# Mutating a minibinder against a fluoroacetyl-CoA thioesterase-like domain

How do you cover a surface that mixes exposed backbone, greasy side chains and flexible charged ones? Burying the hydrophobic parts tends to pay, but polar groups stripped of water need new partners. That was the problem for a 65-residue minibinder against a bacterial fluoroacetyl-CoA-specific thioesterase-like domain-containing protein. Every structure and binding outcome here came from computation, and none was measured.

Target: MDGILRVKVGDKGVAQLVVGDEHLAGRFMENTVEALSTPSLINLMNVACVEAVKGGLPEGWVTVSTQVDVKHLAATPKGMTVTASATLVSVEGLRLTFQVEAYDEVEKVGEGFIVRFALDPVKFNESLKRRKPVKASVAD

Starting binder: EDDEYKMIKIKVGGYIFLFAKAFGLYYVLIKDLNDPDDPNVWYVYPLDKETYDKLLDLVKSLANQ

Modelled complex:
Amino acid sequence: MDGILRVKVGDKGVAQLVVGDEHLAGRFMENTVEALSTPSLINLMNVACVEAVKGGLPEGWVTVSTQVDVKHLAATPKGMTVTASATLVSVEGLRLTFQVEAYDEVEKVGEGFIVRFALDPVKFNESLKRRKPVKASVAD
Amino acid sequence: EDDEYKMIKIKVGGYIFLFAKAFGLYYVLIKDLNDPDDPNVWYVYPLDKETYDKLLDLVKSLANQ
């Protein structure tokens, strides 16, 4: 429903991936290991957060992440399935805090918290157009 | 501090007003305490900054009566 936020603590979401070449550390870094990258794990956890609150946001609204506090606890090789879950643990107006965890087929591979904000992407994108660089004498 | 998000919650009569601003955006969220719907429902209204400031001042004034 337009203009209605109906999310609640305890709302849960789940997301999965099968580790492919696009998810490996080598996609992002040179001369590194052949395991699931931390950015890909975090992205999967964010997808789980989105699933947890899907349908509880005002019409056309989305969430965006503003804080990620995640430990990457174990390495997962190509071909293995990773499952992330997110639970909404705090609602502070438009600020939504999720407890997240992830398991591969062997063990827990990640855990932590993600903060996301509910917002209207049209208004947000319009606001972005007004961002201007600060003068260089202030920055450097 | 967290200058990206500020939130002020005010109860007036049968309503809770939650004034929120972040990312250059301004909102009021309103819960009608007499609404028979689930207590997890908030009605969300986008505001411009001028309206946000005026409405916040008005609601604060009403809460202090």

In the starting model, the binder's fourth strand paired with the target's N-terminal strand, while its sheet and loops covered a turn around target Gly93 and reached the helix carrying target Phe124. Each mutant was built on, and compared with, the best design so far, called the incumbent.

## L29A

With L29A, the binder was predicted to bind less avidly, so the starting design stayed. Leu29, on the binder's third strand, had rested against target Gly93 and Leu94, and the mutant could not be placed reliably. Alanine was probably too short to cover that turn.

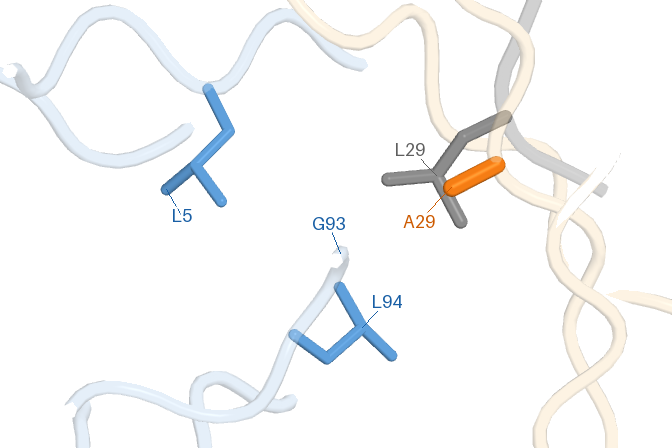
L29A near target Leu5, Gly93 and Leu94, with the old side chain gray, the new one orange and target residues blue. The close-ups each come from a single predicted structure, whose polar contacts are dashed; some don't hold up in repeat predictions, and the text doesn't count them.

## D2V/F23M/Y27E/L29F

With D2V/F23M/Y27E/L29F, the modelled hold on the target loosened sharply, and the mutant was dropped. Binder Asp2 had no steady partner, but binder Phe23 had covered target Phe117, Leu119 and Phe124, and binder Tyr27 had met target Trp61 and Leu94. No trustworthy complex emerged. A carboxylate at position 27 would suit those nonpolar neighbours poorly, though the changes at 23 and 29 could also have mattered.

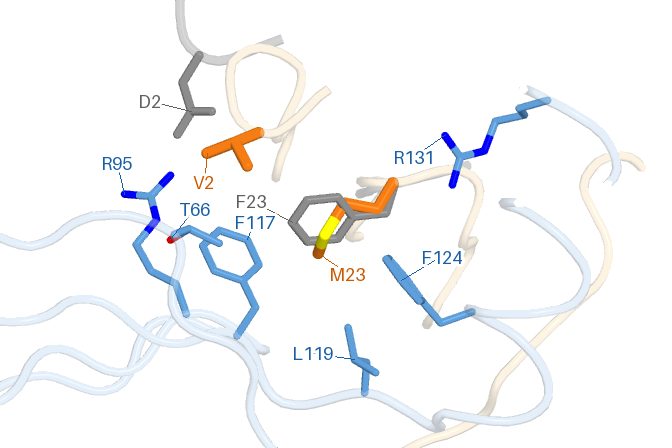
F23M and D2V, with target residues including Phe117, Leu119, Phe124 and Arg131.

## L25F/P46E/E50K

In the presence of L25F/P46E/E50K, predicted binding appeared enhanced, and this became the incumbent. On the binder's third strand, Leu25 had touched only target Lys123, whereas Phe25 also reached Phe124 and Ser127. On the fourth strand, Pro46 had merely grazed that lysine. Glu46 formed a salt bridge with it and a backbone hydrogen bond to target Asp2. Binder position 50, in a helix, stayed clear of the target. Both the ring and the charge pair plausibly helped.

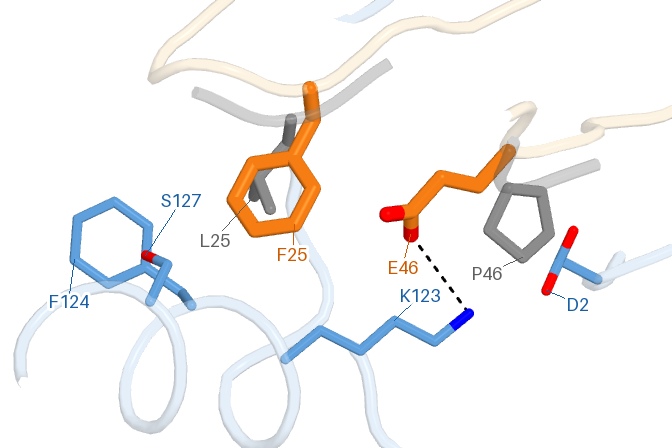
L25F and P46E beside target Asp2, Lys123, Phe124 and Ser127.

## Y27I/N40Q/V44Q/E46Y

Introduced into the binder, Y27I/N40Q/V44Q/E46Y gave a badly compromised predicted affinity and was discarded. It altered binder Asn40 beside target Lys8, replaced both Tyr27 and Val44 against target Trp61, and removed the acid that paired with target Lys123. The binder's position became uncertain, so I could only suspect the lost hydrophobic cover and salt bridge.

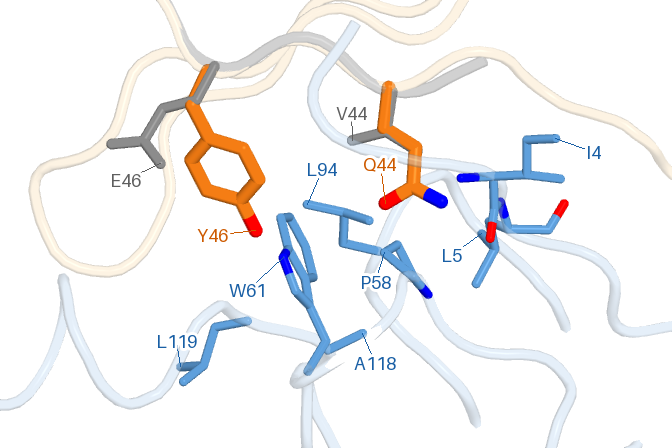
V44Q and E46Y laid onto the earlier design's pose, near target residues including Leu5, Trp61 and Leu119.

## A22Q

Computed against the incumbent, A22Q was about flat for binding and was not kept. Ala22, on the binder's second strand, had leaned on target Phe117, and glutamine did the same. Its amide found no hydrogen-bond partner on the target, which may explain why the extra length bought nothing.

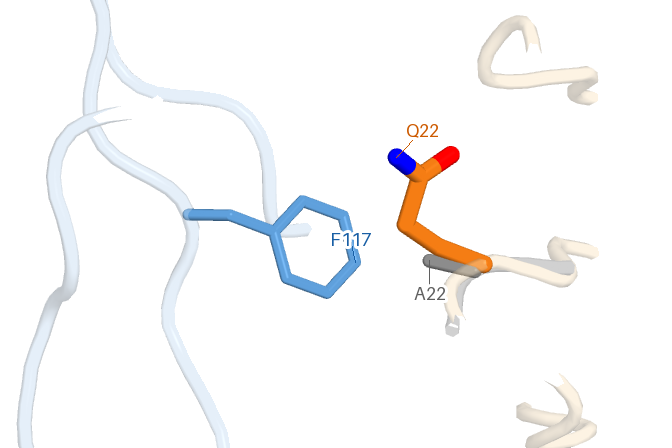
A22Q next to target Phe117.

## L18Q/A20V/N34S/N40D

Assuming the binder acquired L18Q/A20V/N34S/N40D, the complex was expected to be more stable, and all four mutations were carried forward. On the binder's second strand, Leu18 had only brushed target Gly93, but Gln18 hydrogen-bonded to its backbone. Val20 came lightly against target Gly93 and Leu94, where alanine had made no steady contact.

In the binder's loops, position 34 stayed out of contact, and Asp40 lay against target Lys8 as asparagine had, without a salt bridge. Satisfying the turn's backbone was an attractive explanation, but no mutant isolated it.

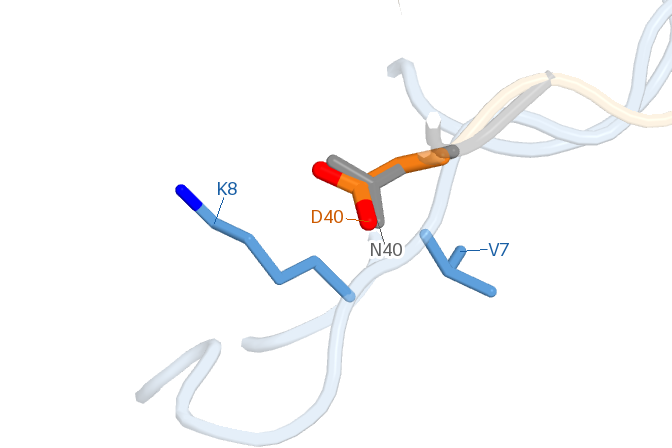
N40D beside target Val7 and Lys8.

## L29A/D38Y/V44I

With L29A/D38Y/V44I, the binder was predicted to bind far less avidly, and the incumbent stood. Binder Ala29 lost touch with target Gly93 and Leu94. The loop mutation D38Y traded a salt bridge with target Arg6 for a glancing contact. Binder Ile44 preserved the strand pairing but lay against target Leu5 instead of Trp61. L29A had hurt alone, so it was a likely contributor.

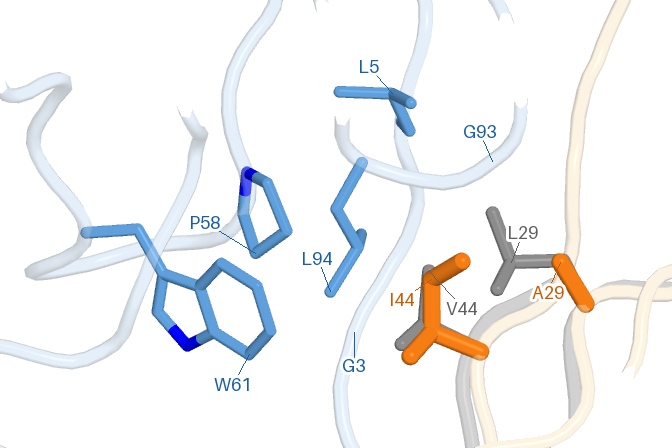
V44I and L29A among target residues including Leu5, Trp61, Gly93 and Leu94.

## A22Q on the updated incumbent

With A22Q, the computed hold on the target tightened, and the mutation was kept. Where binder Ala22 had touched target Phe117, Gln22 now lay along Leu94 and hydrogen-bonded to the backbone of Ala118. The same substitution had been neutral before. Perhaps the intervening mutations, including nearby A20V, let its amide reach a partner.

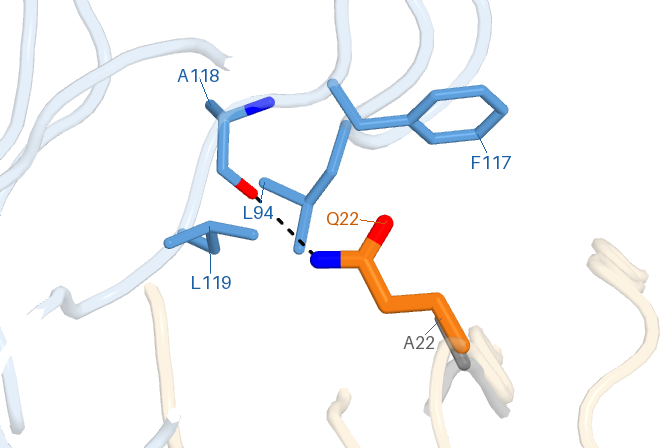
A22Q with target Leu94, Phe117, Ala118 and Leu119.

## Y5S/D40S/Y43F/E46A

In the presence of Y5S/D40S/Y43F/E46A, modelled binding appeared greatly diminished, so the mutant was rejected. Tyr5, in a binder loop, had hydrogen-bonded to the backbone of target Glu92 and Leu94 while lying against Arg95 and Phe117. Serine kept none of this. Binder Ala46 gave up the salt bridge to target Lys123, and Gln22 lost its bond to target Ala118. Binder Ser40 only skimmed the target, while Phe43 retained tyrosine's contacts with target Met1 and Ile4. The lost polar anchors seemed the likeliest cause.

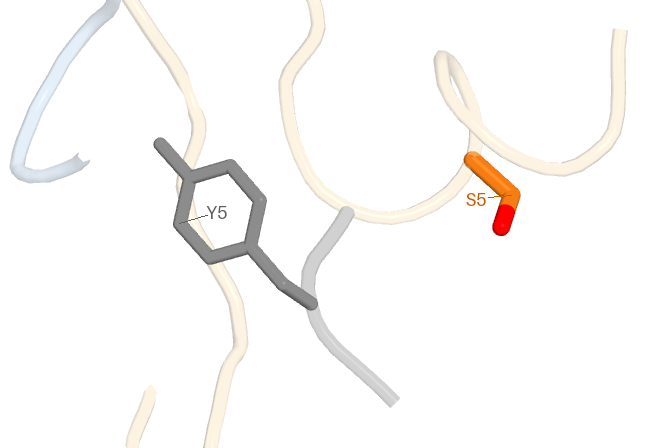
Y5S with the old binder laid onto the new pose, and no target residue close enough to be drawn.

## L29Y/Y45E/E46W

Introduced together, L29Y/Y45E/E46W gave a much poorer predicted affinity and went no further. No dependable arrangement was found. The incumbent had used Leu29 at the target's turn, Tyr45 against target Met1 and Glu46 against target Lys123. Adding bulk at the turn, putting charge beside methionine and removing the salt bridge could each have been costly.

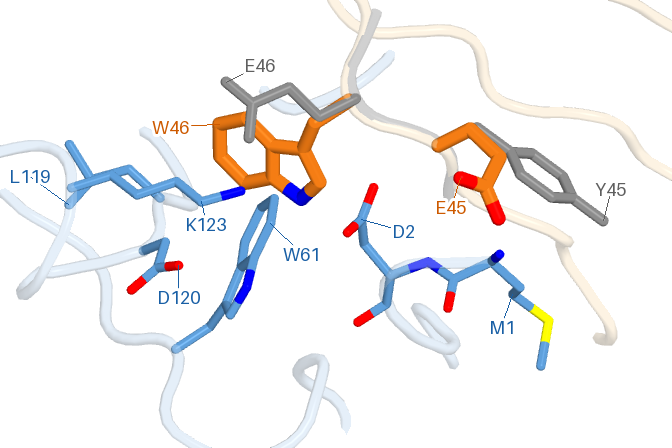
E46W and Y45E laid onto the earlier design's pose, near target residues including Met1, Asp2 and Lys123.

## V20H/L29N/V44I

Computed against the incumbent, V20H/L29N/V44I was strongly negative for binding and was set aside. Binder His20 added target Gly93 to valine's contact with Leu94. Binder Asn29 hydrogen-bonded to the backbone of target Gly93 but let go of Leu94, and Ile44 again missed target Trp61. Binder Tyr5 also lost its bond to target Leu94. The new contacts apparently could not repay these losses.

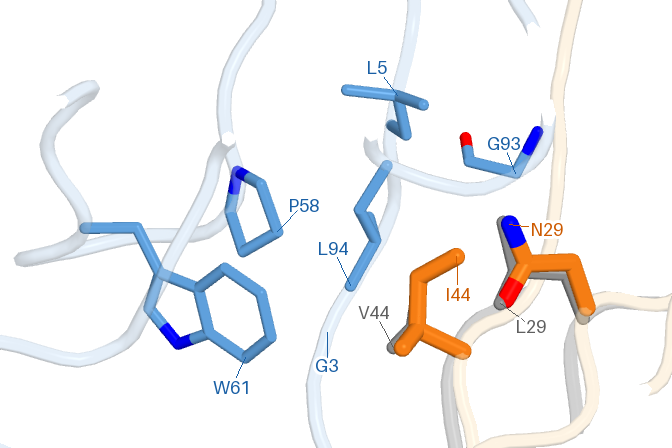
V44I and L29N near target residues including Leu5, Trp61, Gly93 and Leu94.

## Y5D/F23W/Y43M

Assuming the binder acquired Y5D/F23W/Y43M, the complex was expected to be far less stable, leaving the incumbent in place. Binder Asp5 made a salt bridge with target Arg95 but surrendered tyrosine's backbone bonds and ring contacts. Binder Trp23 kept phenylalanine's partners and added target Val64 and Thr66, while Met43 lost target Ile4. Binder Gln22 also parted from target Ala118. An exposed charge pair was probably a poor exchange for what Tyr5 had provided.

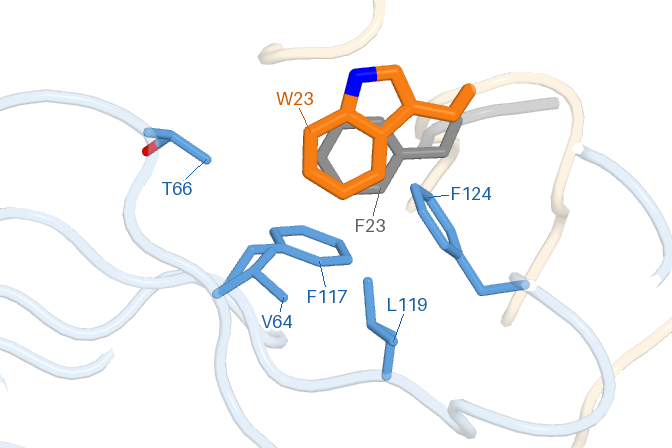
F23W among target Val64, Thr66, Phe117, Leu119 and Phe124.

## F23L/F25Y/D40G

With F23L/F25Y/D40G, the binder was predicted to bind more avidly, and it took over as incumbent. Binder Leu23 kept target Phe124, released Phe117 and Leu119, and gained a backbone hydrogen bond to Arg130. Binder Tyr25 stayed on target Lys123 but left Ser127. Binder Gly40 exchanged the contact with target Lys8 for a backbone-to-backbone bond with Val7. Glycine's flexibility may have let the strand pairing extend, though the credit could not be divided.

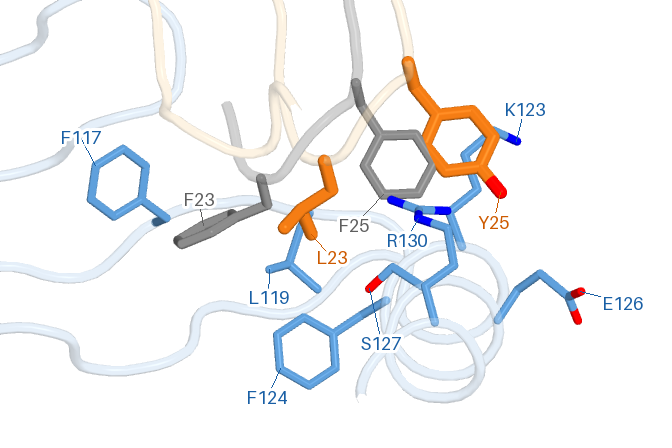
F23L and F25Y with target residues including Lys123, Phe124, Ser127 and Arg130.

## Q22F/L29M/Y45F

With Q22F/L29M/Y45F, the predicted hold on the target loosened, and the mutant was not adopted. Binder Phe22 settled against target Phe117 and Leu119 but could not replace glutamine's hydrogen bond to Ala118. Binder Met29 and Phe45 kept their predecessors' partners, the target's turn and Met1 respectively. The missing hydrogen bond was therefore the clearest suspect.

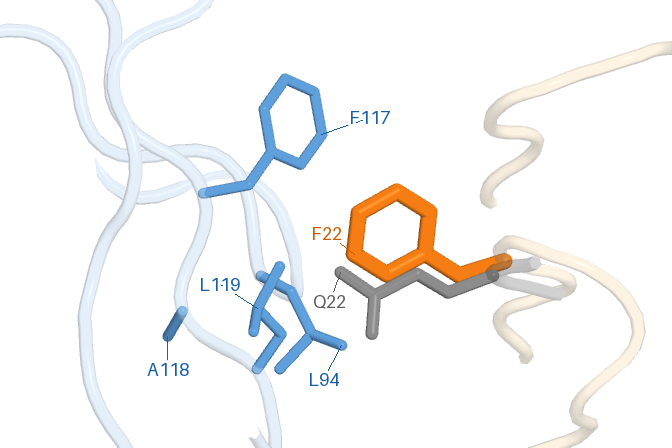
Q22F with target Leu94, Phe117, Ala118 and Leu119.

## D3E/L29S/W42I/E46Y

In the presence of D3E/L29S/W42I/E46Y, computed binding appeared severely diminished, and the incumbent remained. Binder Asp3 and Glu46 had formed salt bridges with target Arg130 and Lys123, Trp42 had paired with and covered target Leu5, and Leu29 had covered the turn. The model gave no credible placement. D3E conserved the charge, so the other mutations looked more damaging chemically.

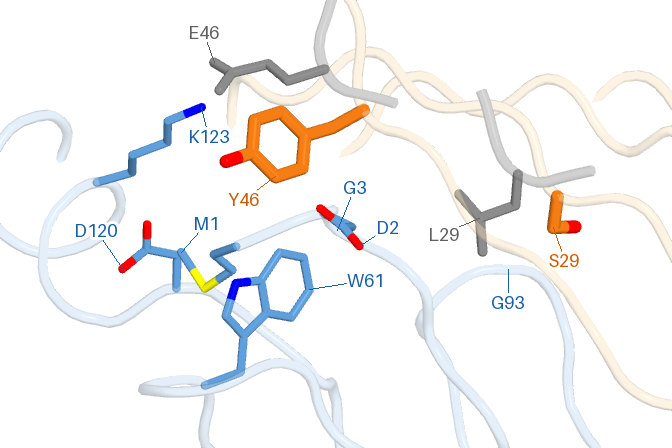
E46Y and L29S near target residues including Asp2, Trp61, Gly93 and Lys123.

## Y25L

Introduced alone, Y25L gave a greatly reduced predicted affinity and was not retained. Both tyrosine and leucine touched target Lys123, so the contacts did not explain the drop. A flat ring may support the lysine's long side chain better, which would fit leucine's earlier replacement by phenylalanine in an improved mutant.

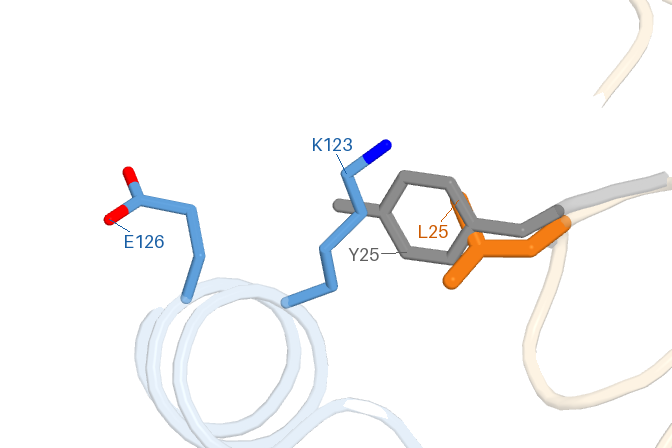
Y25L beside target Lys123 and Glu126.

## What the predictions favor

The best design overall came from the F23L/F25Y/D40G step. It had a confidently modelled interface and was predicted to bind far better than the start.

Final binder: EDDEYKMIKIKVGGYIFQFVKQLGYYYVLIKDLSDPDDPGVWYVYELDKKTYDKLLDLVKSLANQ

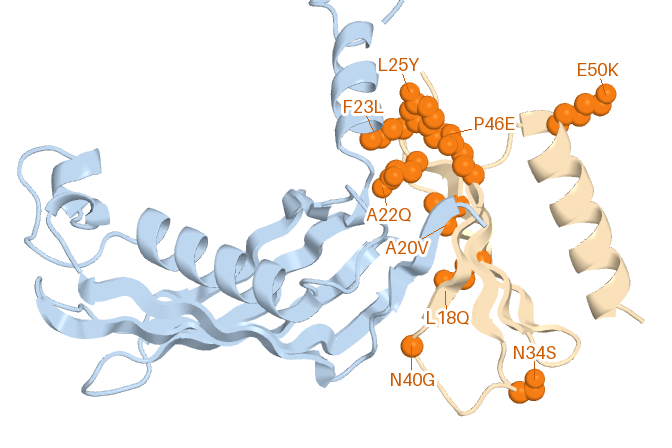
The whole final complex, with the target pale blue, the binder pale orange and side chains that differ from the start as orange spheres.

The predictions favored pairing with the target's N-terminal backbone through binder Gly40, Trp42 and Val44. They also favored giving other target backbone groups a partner: binder Tyr5 for Glu92 and Leu94, Gln18 for Gly93, and Gln22 for Ala118, though Gln22 helped only in a suitable background.

The preferred hydrophobic cover was binder Leu29 over target Gly93 and Leu94, Tyr27 and Val44 against target Trp61, and Leu23 against target Phe124. Target Lys123 was best served by an aromatic ring at binder position 25 and glutamate at 46.

The clearest things to avoid, each tested alone, were alanine at binder position 29 and leucine in place of Tyr25. Every mutant that replaced binder Tyr5, Tyr27, Leu29, Val44 or Glu46 was also predicted to bind less well, but nearly all carried several mutations, so those warnings are less specific.